User: The target is the flagellar protein FlgN from Bacillota: MGDMHLQVDILVEALEKKKVLLEEILDYSKEQSNLLMKEDFNTTSFNNIMSNKQIRIDKLIQIDEGFESAFDRIKSTLKAQPSLYKEAIEKMKQHITEVSDLGVEIQVTEMRNKQRFDLKSQNIKGDVKNFRNQRTAVSSYHNNYNKQKKADQPHFFDSKK

The starting design is a 73-residue minibinder: MSLYEKVKKLIKENKEKYIEVIEKFGVDLETQKKVLDTSEKELEKFPKNPYFLKLLYVILKQIQKFFEIFGID

How does it sit?

Advisor: All structures and binding outcomes here are computed, not measured. Binder helix 3 lies along the target's helices, from Y51, which hydrogen-bonds to target K53 and E110, to I69, nestled among target F71, M92 and I96. Helix 2 covers target V104, Q107 and M111.

User: In round 1, where does V35→I + K54→R stand relative to the start?

Advisor: V35 touches target V104; K54 touches target I57 and pairs with D58. The variant is predicted to be ahead and becomes the working design. Both new residues keep those contacts, and binder F70 reaches target I96. The larger side chains may fit more snugly, but neither mutation can be credited alone.

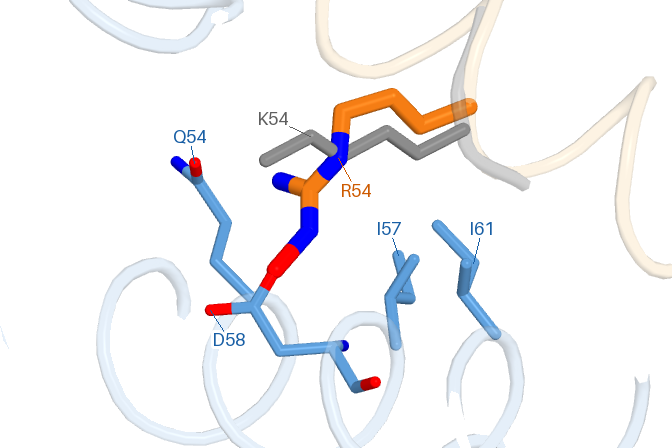
K54→R beside target I57 and D58, with the old side chain gray, the new orange and target residues blue. Only one of the repeated predictions is pictured each time, with dashes for its possible hydrogen bonds; the description keeps to bonds found in a majority of the models.

User: Predict the effect of R54→H + I69→M + G71→A on complex formation.

Advisor: R54 pairs with target D58, I69 sits against target F71, M92, K93 and I96, and G71 grazes target K79. Complex formation is predicted to be disfavored, so the working design stays. H54 reaches target I61 but loses the salt bridge, M69 adds target I89, and A71 has no steady partner. The lost bridge may contribute.

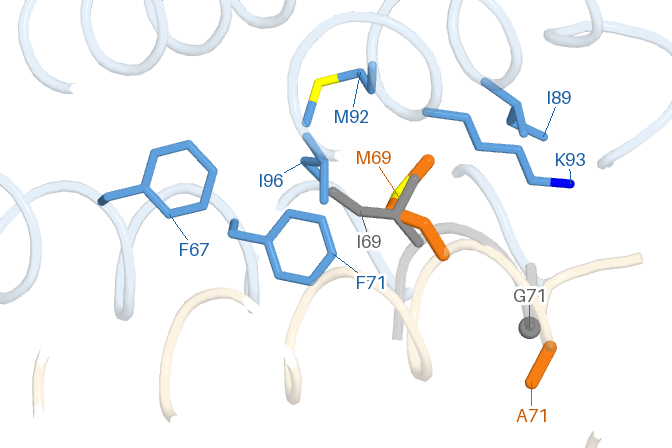
I69→M + G71→A with target F71, I89, M92 and I96.

User: Is I35→Y + Y51→W + I69→M likely to gain or lose affinity?

Advisor: I35 touches target V104, Y51 hydrogen-bonds to target K53 and E110, and I69 occupies the target's M92 patch. It is predicted to lose affinity and is dropped. The pose shifts: Y35 bonds to target Q107, W51 loses the bond to target E110, and M69 leaves target I96. Two bulkier residues may be hard to accommodate.

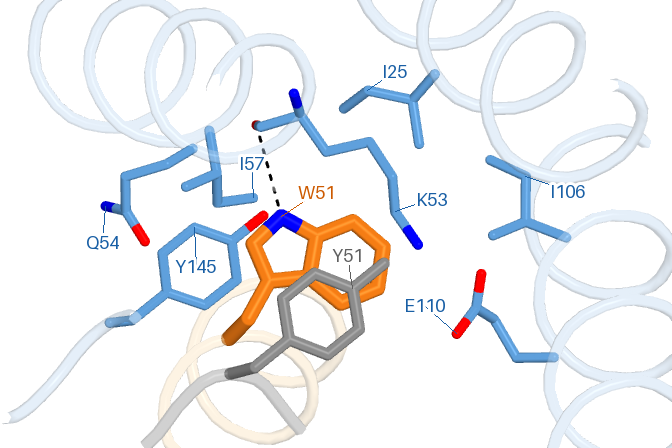
Y51→W among target K53, I57, E110 and Y145.

User: Explain what K65→Q + E68→F does to binding.

Advisor: K65 touches target F67, E68 and I96; binder E68 touches target F71, near the like-charged D72. The pair is predicted to enhance binding and joins the working design. Q65 hydrogen-bonds to target K18 and D64, while F68 rests against target E68 and F71. Relieved repulsion and new hydrogen bonds could both help.

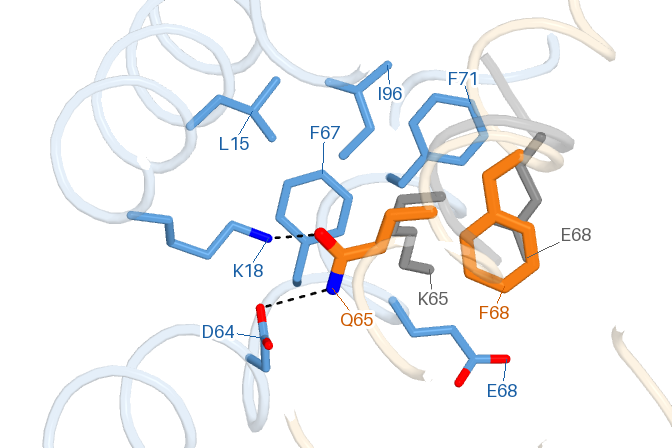
K65→Q + E68→F with target K18, D64, E68 and F71.

User: Is I35→F + F46→L + I63→R worse at binding than the working design?

Advisor: I35 covers target G103 and V104, F46 touches target K114, and I63 grazes target S100. Yes, it is predicted to be far worse, and is discarded. R63 bonds to target Q107, but F35 and L46 have no steady contacts, and binder T31 loses its hold. Helix 2 probably seats less well.

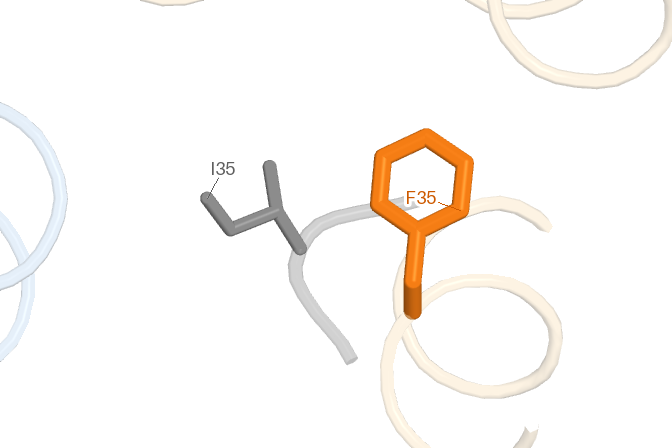
I35→F, with the old binder laid onto the new pose and no target residue close enough to draw.

User: Where does F52→H + R54→H stand against the working design?

Advisor: F52 touches target K114 and Y141; R54 engages target Q54, I57 and D58. The variant is predicted to be level, so nothing changes. H52 keeps its partners and bonds to the backbone of target Y141, while H54 touches only target I61. New contacts, including a bridge from binder E42 to target K114, may offset the one lost with D58.

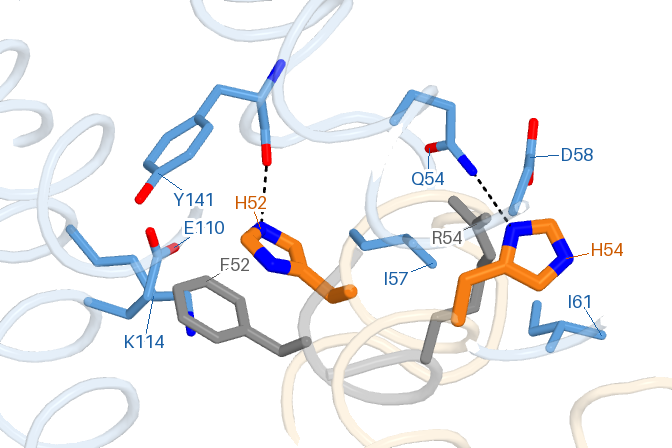
F52→H + R54→H with target D58, I61, K114 and Y141.

User: Predict how F52→D + F70→K affects complex formation.

Advisor: F52 rests on target K114 and Y141, and F70 on target K93 and I96. Complex formation is predicted to be strongly disfavored, and neither mutation is kept. D52 pairs with target K114, K70 only brushes target T97, and the pose shifts. One salt bridge apparently cannot replace the packing of two aromatic rings.

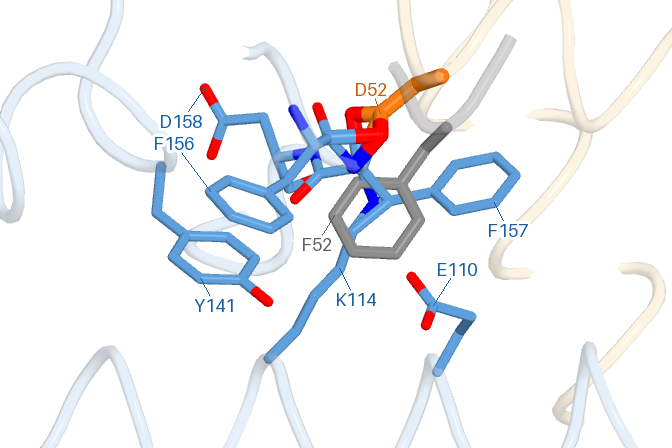
F52→D near target E110, K114 and Y141.

User: Assess whether I35→R + I69→M gains or loses affinity.

Advisor: I35 covers target G103 and V104; I69 touches target M92, K93 and I96. A loss is predicted, so the working design stands. R35 bonds to target S100 and Q107, and M69 adds target F71 and I89, but binder T31 loses target S100, D101 and V104. The long arginine may unsettle that stretch of helix 2.

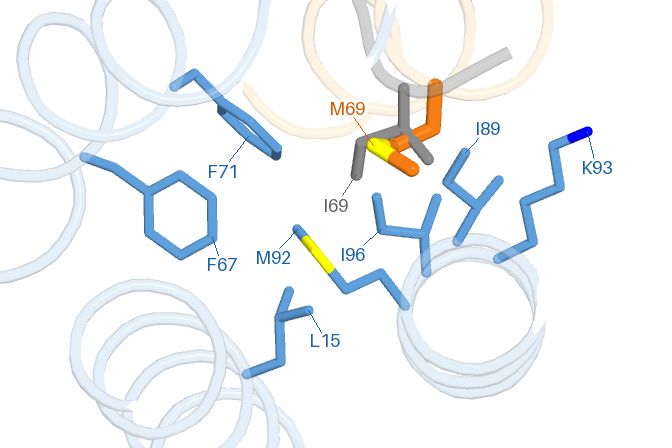
I69→M among target F71, I89, M92 and I96.

User: What does K48→N + L55→E do to binding?

Advisor: K48 touches target Y145, and L55 touches target I57, I106 and E110. Predicted binding is unchanged, and the pair is set aside. N48 has no steady partner, E55 sits by the like-charged target E110, and binder Y51 loses its bond there. The contacts do not explain this tolerance.

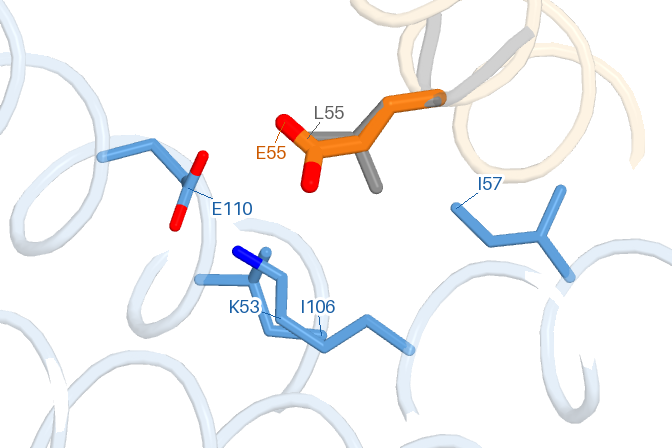
L55→E beside target K53, I57, I106 and E110.

User: Does F68→V + I69→F bind worse than the working design?

Advisor: F68 touches target E68 and F71; I69 touches target M92, K93 and I96. No, they are predicted to be comparable, and the working design stays. V68 retains target F71, while F69 gains it and gives up target K93. The larger residue may compensate for its smaller neighbor.

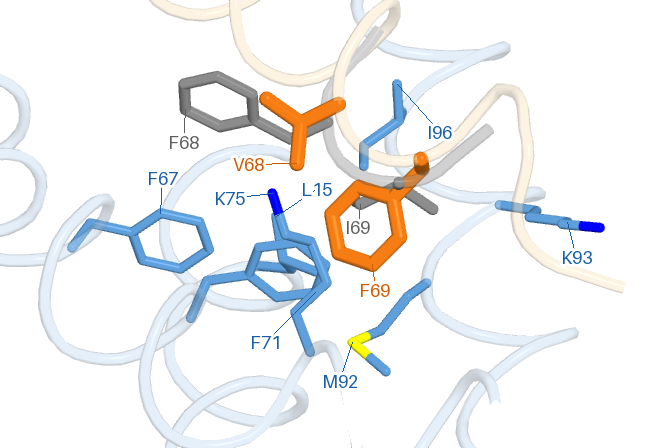
F68→V + I69→F with target F71, M92 and I96.

User: How does F66→Q + I69→F compare with the working design?

Advisor: F66 and I69 share target I96, with I69 also on M92 and K93. The variant is predicted to be level and is not adopted. Q66 keeps target I96 and bonds to S100, while F69 adds target F71. Position 66 seems to tolerate a polar side chain that finds a partner.

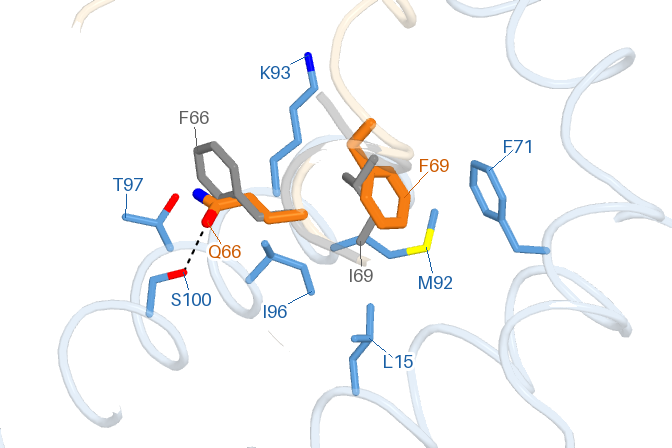
F66→Q + I69→F with target F71, I96 and S100.

User: Predict the outcome of K61→H + I69→M for complex formation.

Advisor: K61 skims target D64 and E68; I69 occupies the target's M92 patch. Complex formation is predicted to be unaffected, so neither is kept. H61 rests on target D64 and M69 adds target F71, but binder F70 loses target K93 and I96. Gains and losses may cancel, so M69 alone need not explain the earlier setbacks.

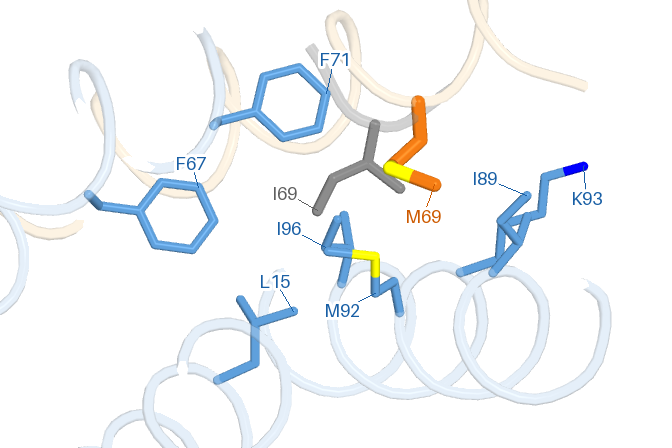
I69→M with target F71, M92, K93 and I96.

User: Is K34→V + F68→Y likely to gain or lose affinity?

Advisor: K34 touches target V104, and F68 touches target E68 and F71. Likely neither: affinity is expected to hold, and the working design stays. Both replacements keep the same partners, suggesting that the tyrosine hydroxyl adds little.

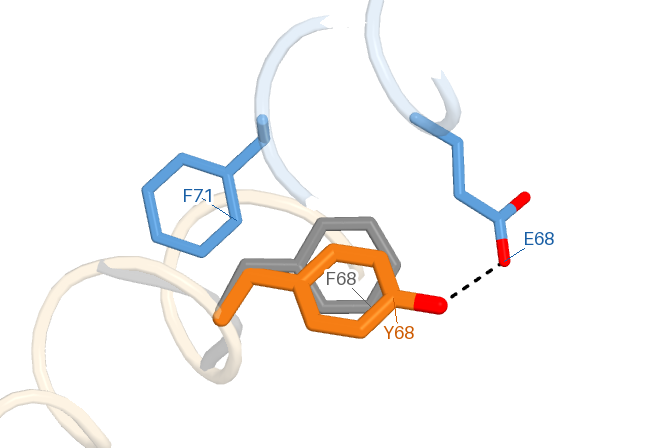
F68→Y beside target E68 and F71.

User: Explain how K6→P + E42→D + K61→R affects binding.

Advisor: K6 has no steady target contact, E42 touches target M111, and K61 skims target D64 and E68. The set is predicted to impair binding and is dropped. P6 has no steady partner either, D42 keeps target M111, and R61 bonds to the backbone of target D64. These contacts explain little, though proline could destabilize helix 1.

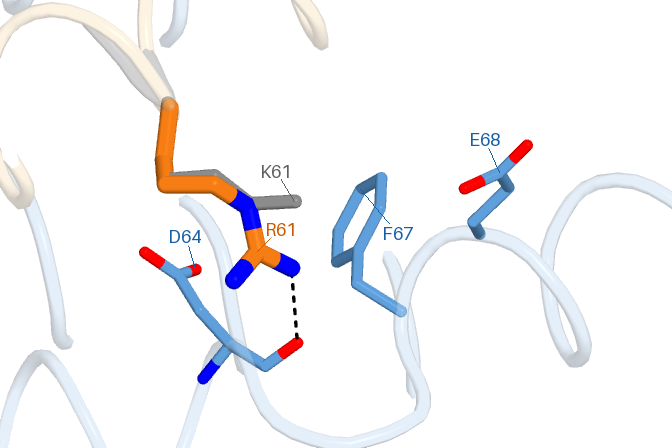
K61→R near target D64, F67 and E68.

User: Is I35→L + Q65→R worse at binding than the working design?

Advisor: I35 covers target G103 and V104; Q65 bonds to target K18 and D64 and touches F67 and I96. Yes, it is predicted to be worse and is not kept. L35 adds target S100. R65 pairs with target D64 and E68, but leaves I96 and approaches the positive K18. Repulsion and lost packing may outweigh the bridges, though L35 could also contribute.

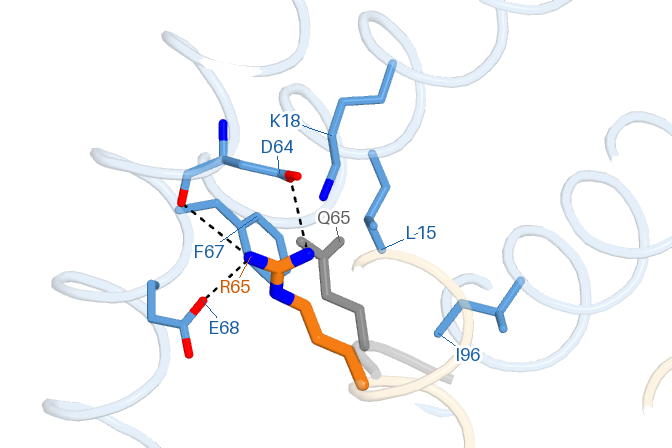
Q65→R among target K18, D64, F67 and E68.

User: Where does E42→M + Q65→L + I72→L stand relative to the working design?

Advisor: E42 touches target M111; Q65 engages target K18, D64, F67 and I96; I72 touches target F71, L78, K79 and I89. The variant is predicted to be ahead and becomes the working design. M42 adds target Q107, L65 keeps target F67 and I96 without the hydrogen bonds, and L72 trades target F71 for a bond from its own backbone to target K93. Nonpolar packing plausibly helps, though no mutation is isolated.

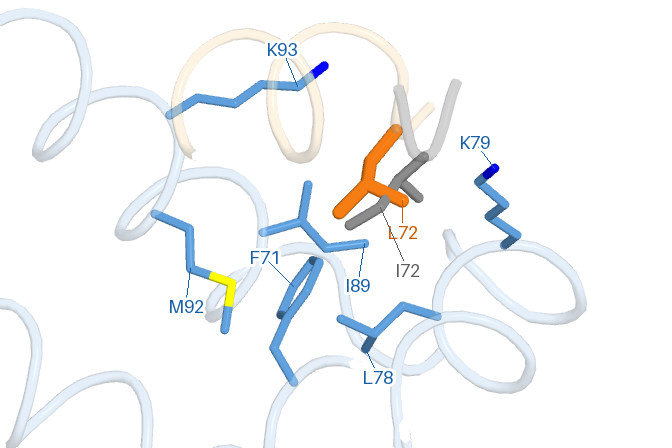
I72→L with target L78, K79, I89 and K93.

User: Predict the effect of T38→L + F46→Y on complex formation.

Advisor: T38 touches target Q107, and F46 touches target K114. Complex formation is predicted to be unaffected, so the working design stands. L38 and Y46 keep those partners, and their extra bulk apparently adds little.

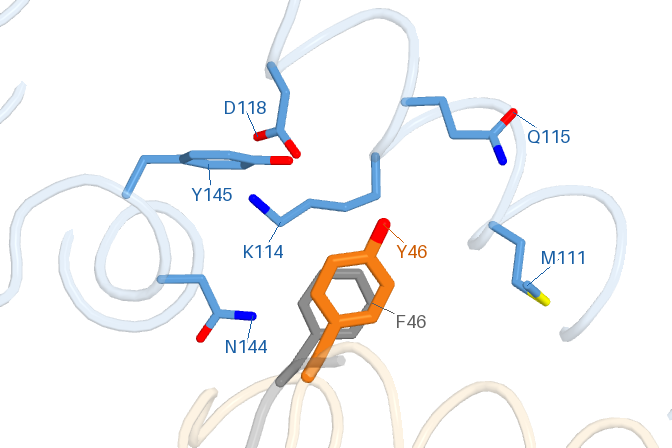
F46→Y near target M111, K114 and Y145.

User: Assess whether L3→I + T38→L gains or loses affinity.

Advisor: L3 touches target F156, and T38 touches target Q107. Affinity is predicted to hold, and neither mutation is adopted. L38 stays on target Q107 while I3 loses steady contact, suggesting that the contact with the target's loop matters little.

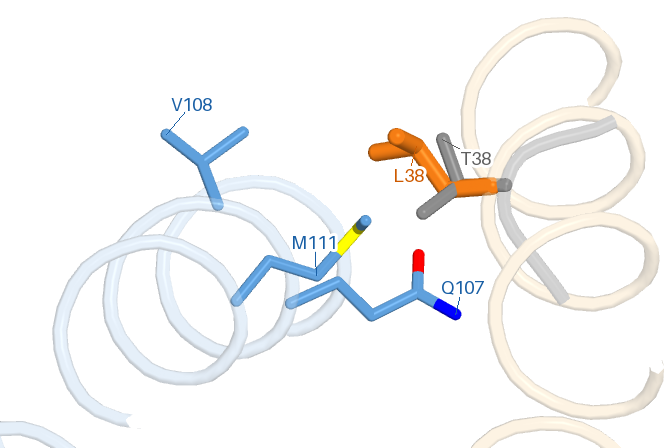
T38→L beside target Q107, V108 and M111.

User: Which design is best overall?

Advisor: The one from round 16, carrying V35→I + E42→M + K54→R + K65→L + E68→F + I72→L. It has a confidently modelled interface and is predicted to bind far better than the start.

Its sequence is: MSLYEKVKKLIKENKEKYIEVIEKFGVDLETQKKILDTSEKMLEKFPKNPYFLRLLYVILKQIQLFFFIFGLD

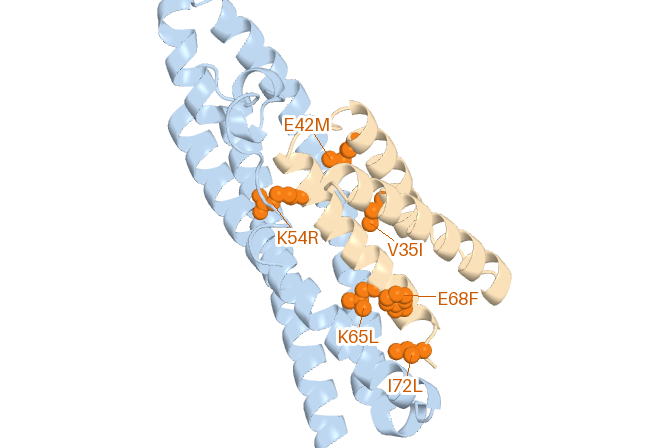
The final complex, with the target pale blue, the binder pale orange and side chains that differ from the start as orange spheres.

User: What does this target want from a binder?

Advisor: The predictions favor nonpolar residues at binder positions 65, 68, 69 and 72, covering the target patch around F67, F71, L78, M92 and I96. Exact shape at 68 and 69 seems flexible. Earlier in helix 3, they favor Y51 bonding to target K53 and E110, a ring at 52 against target K114 and Y141, and R54 pairing with target D58, although some variants lose one of these bonds at no predicted cost. On helix 2, they favor isoleucine at 35 over target G103 and V104, and methionine at 42 against target Q107 and M111.

They disfavor variants with aromatics, arginine or leucine at 35, tryptophan at 51, arginine at 65 or proline in helix 1. Both of the largest predicted losses involve removing binder phenylalanines, F46 in one and F52 with F70 in the other. Because every round combines mutations, each single-position preference remains an inference.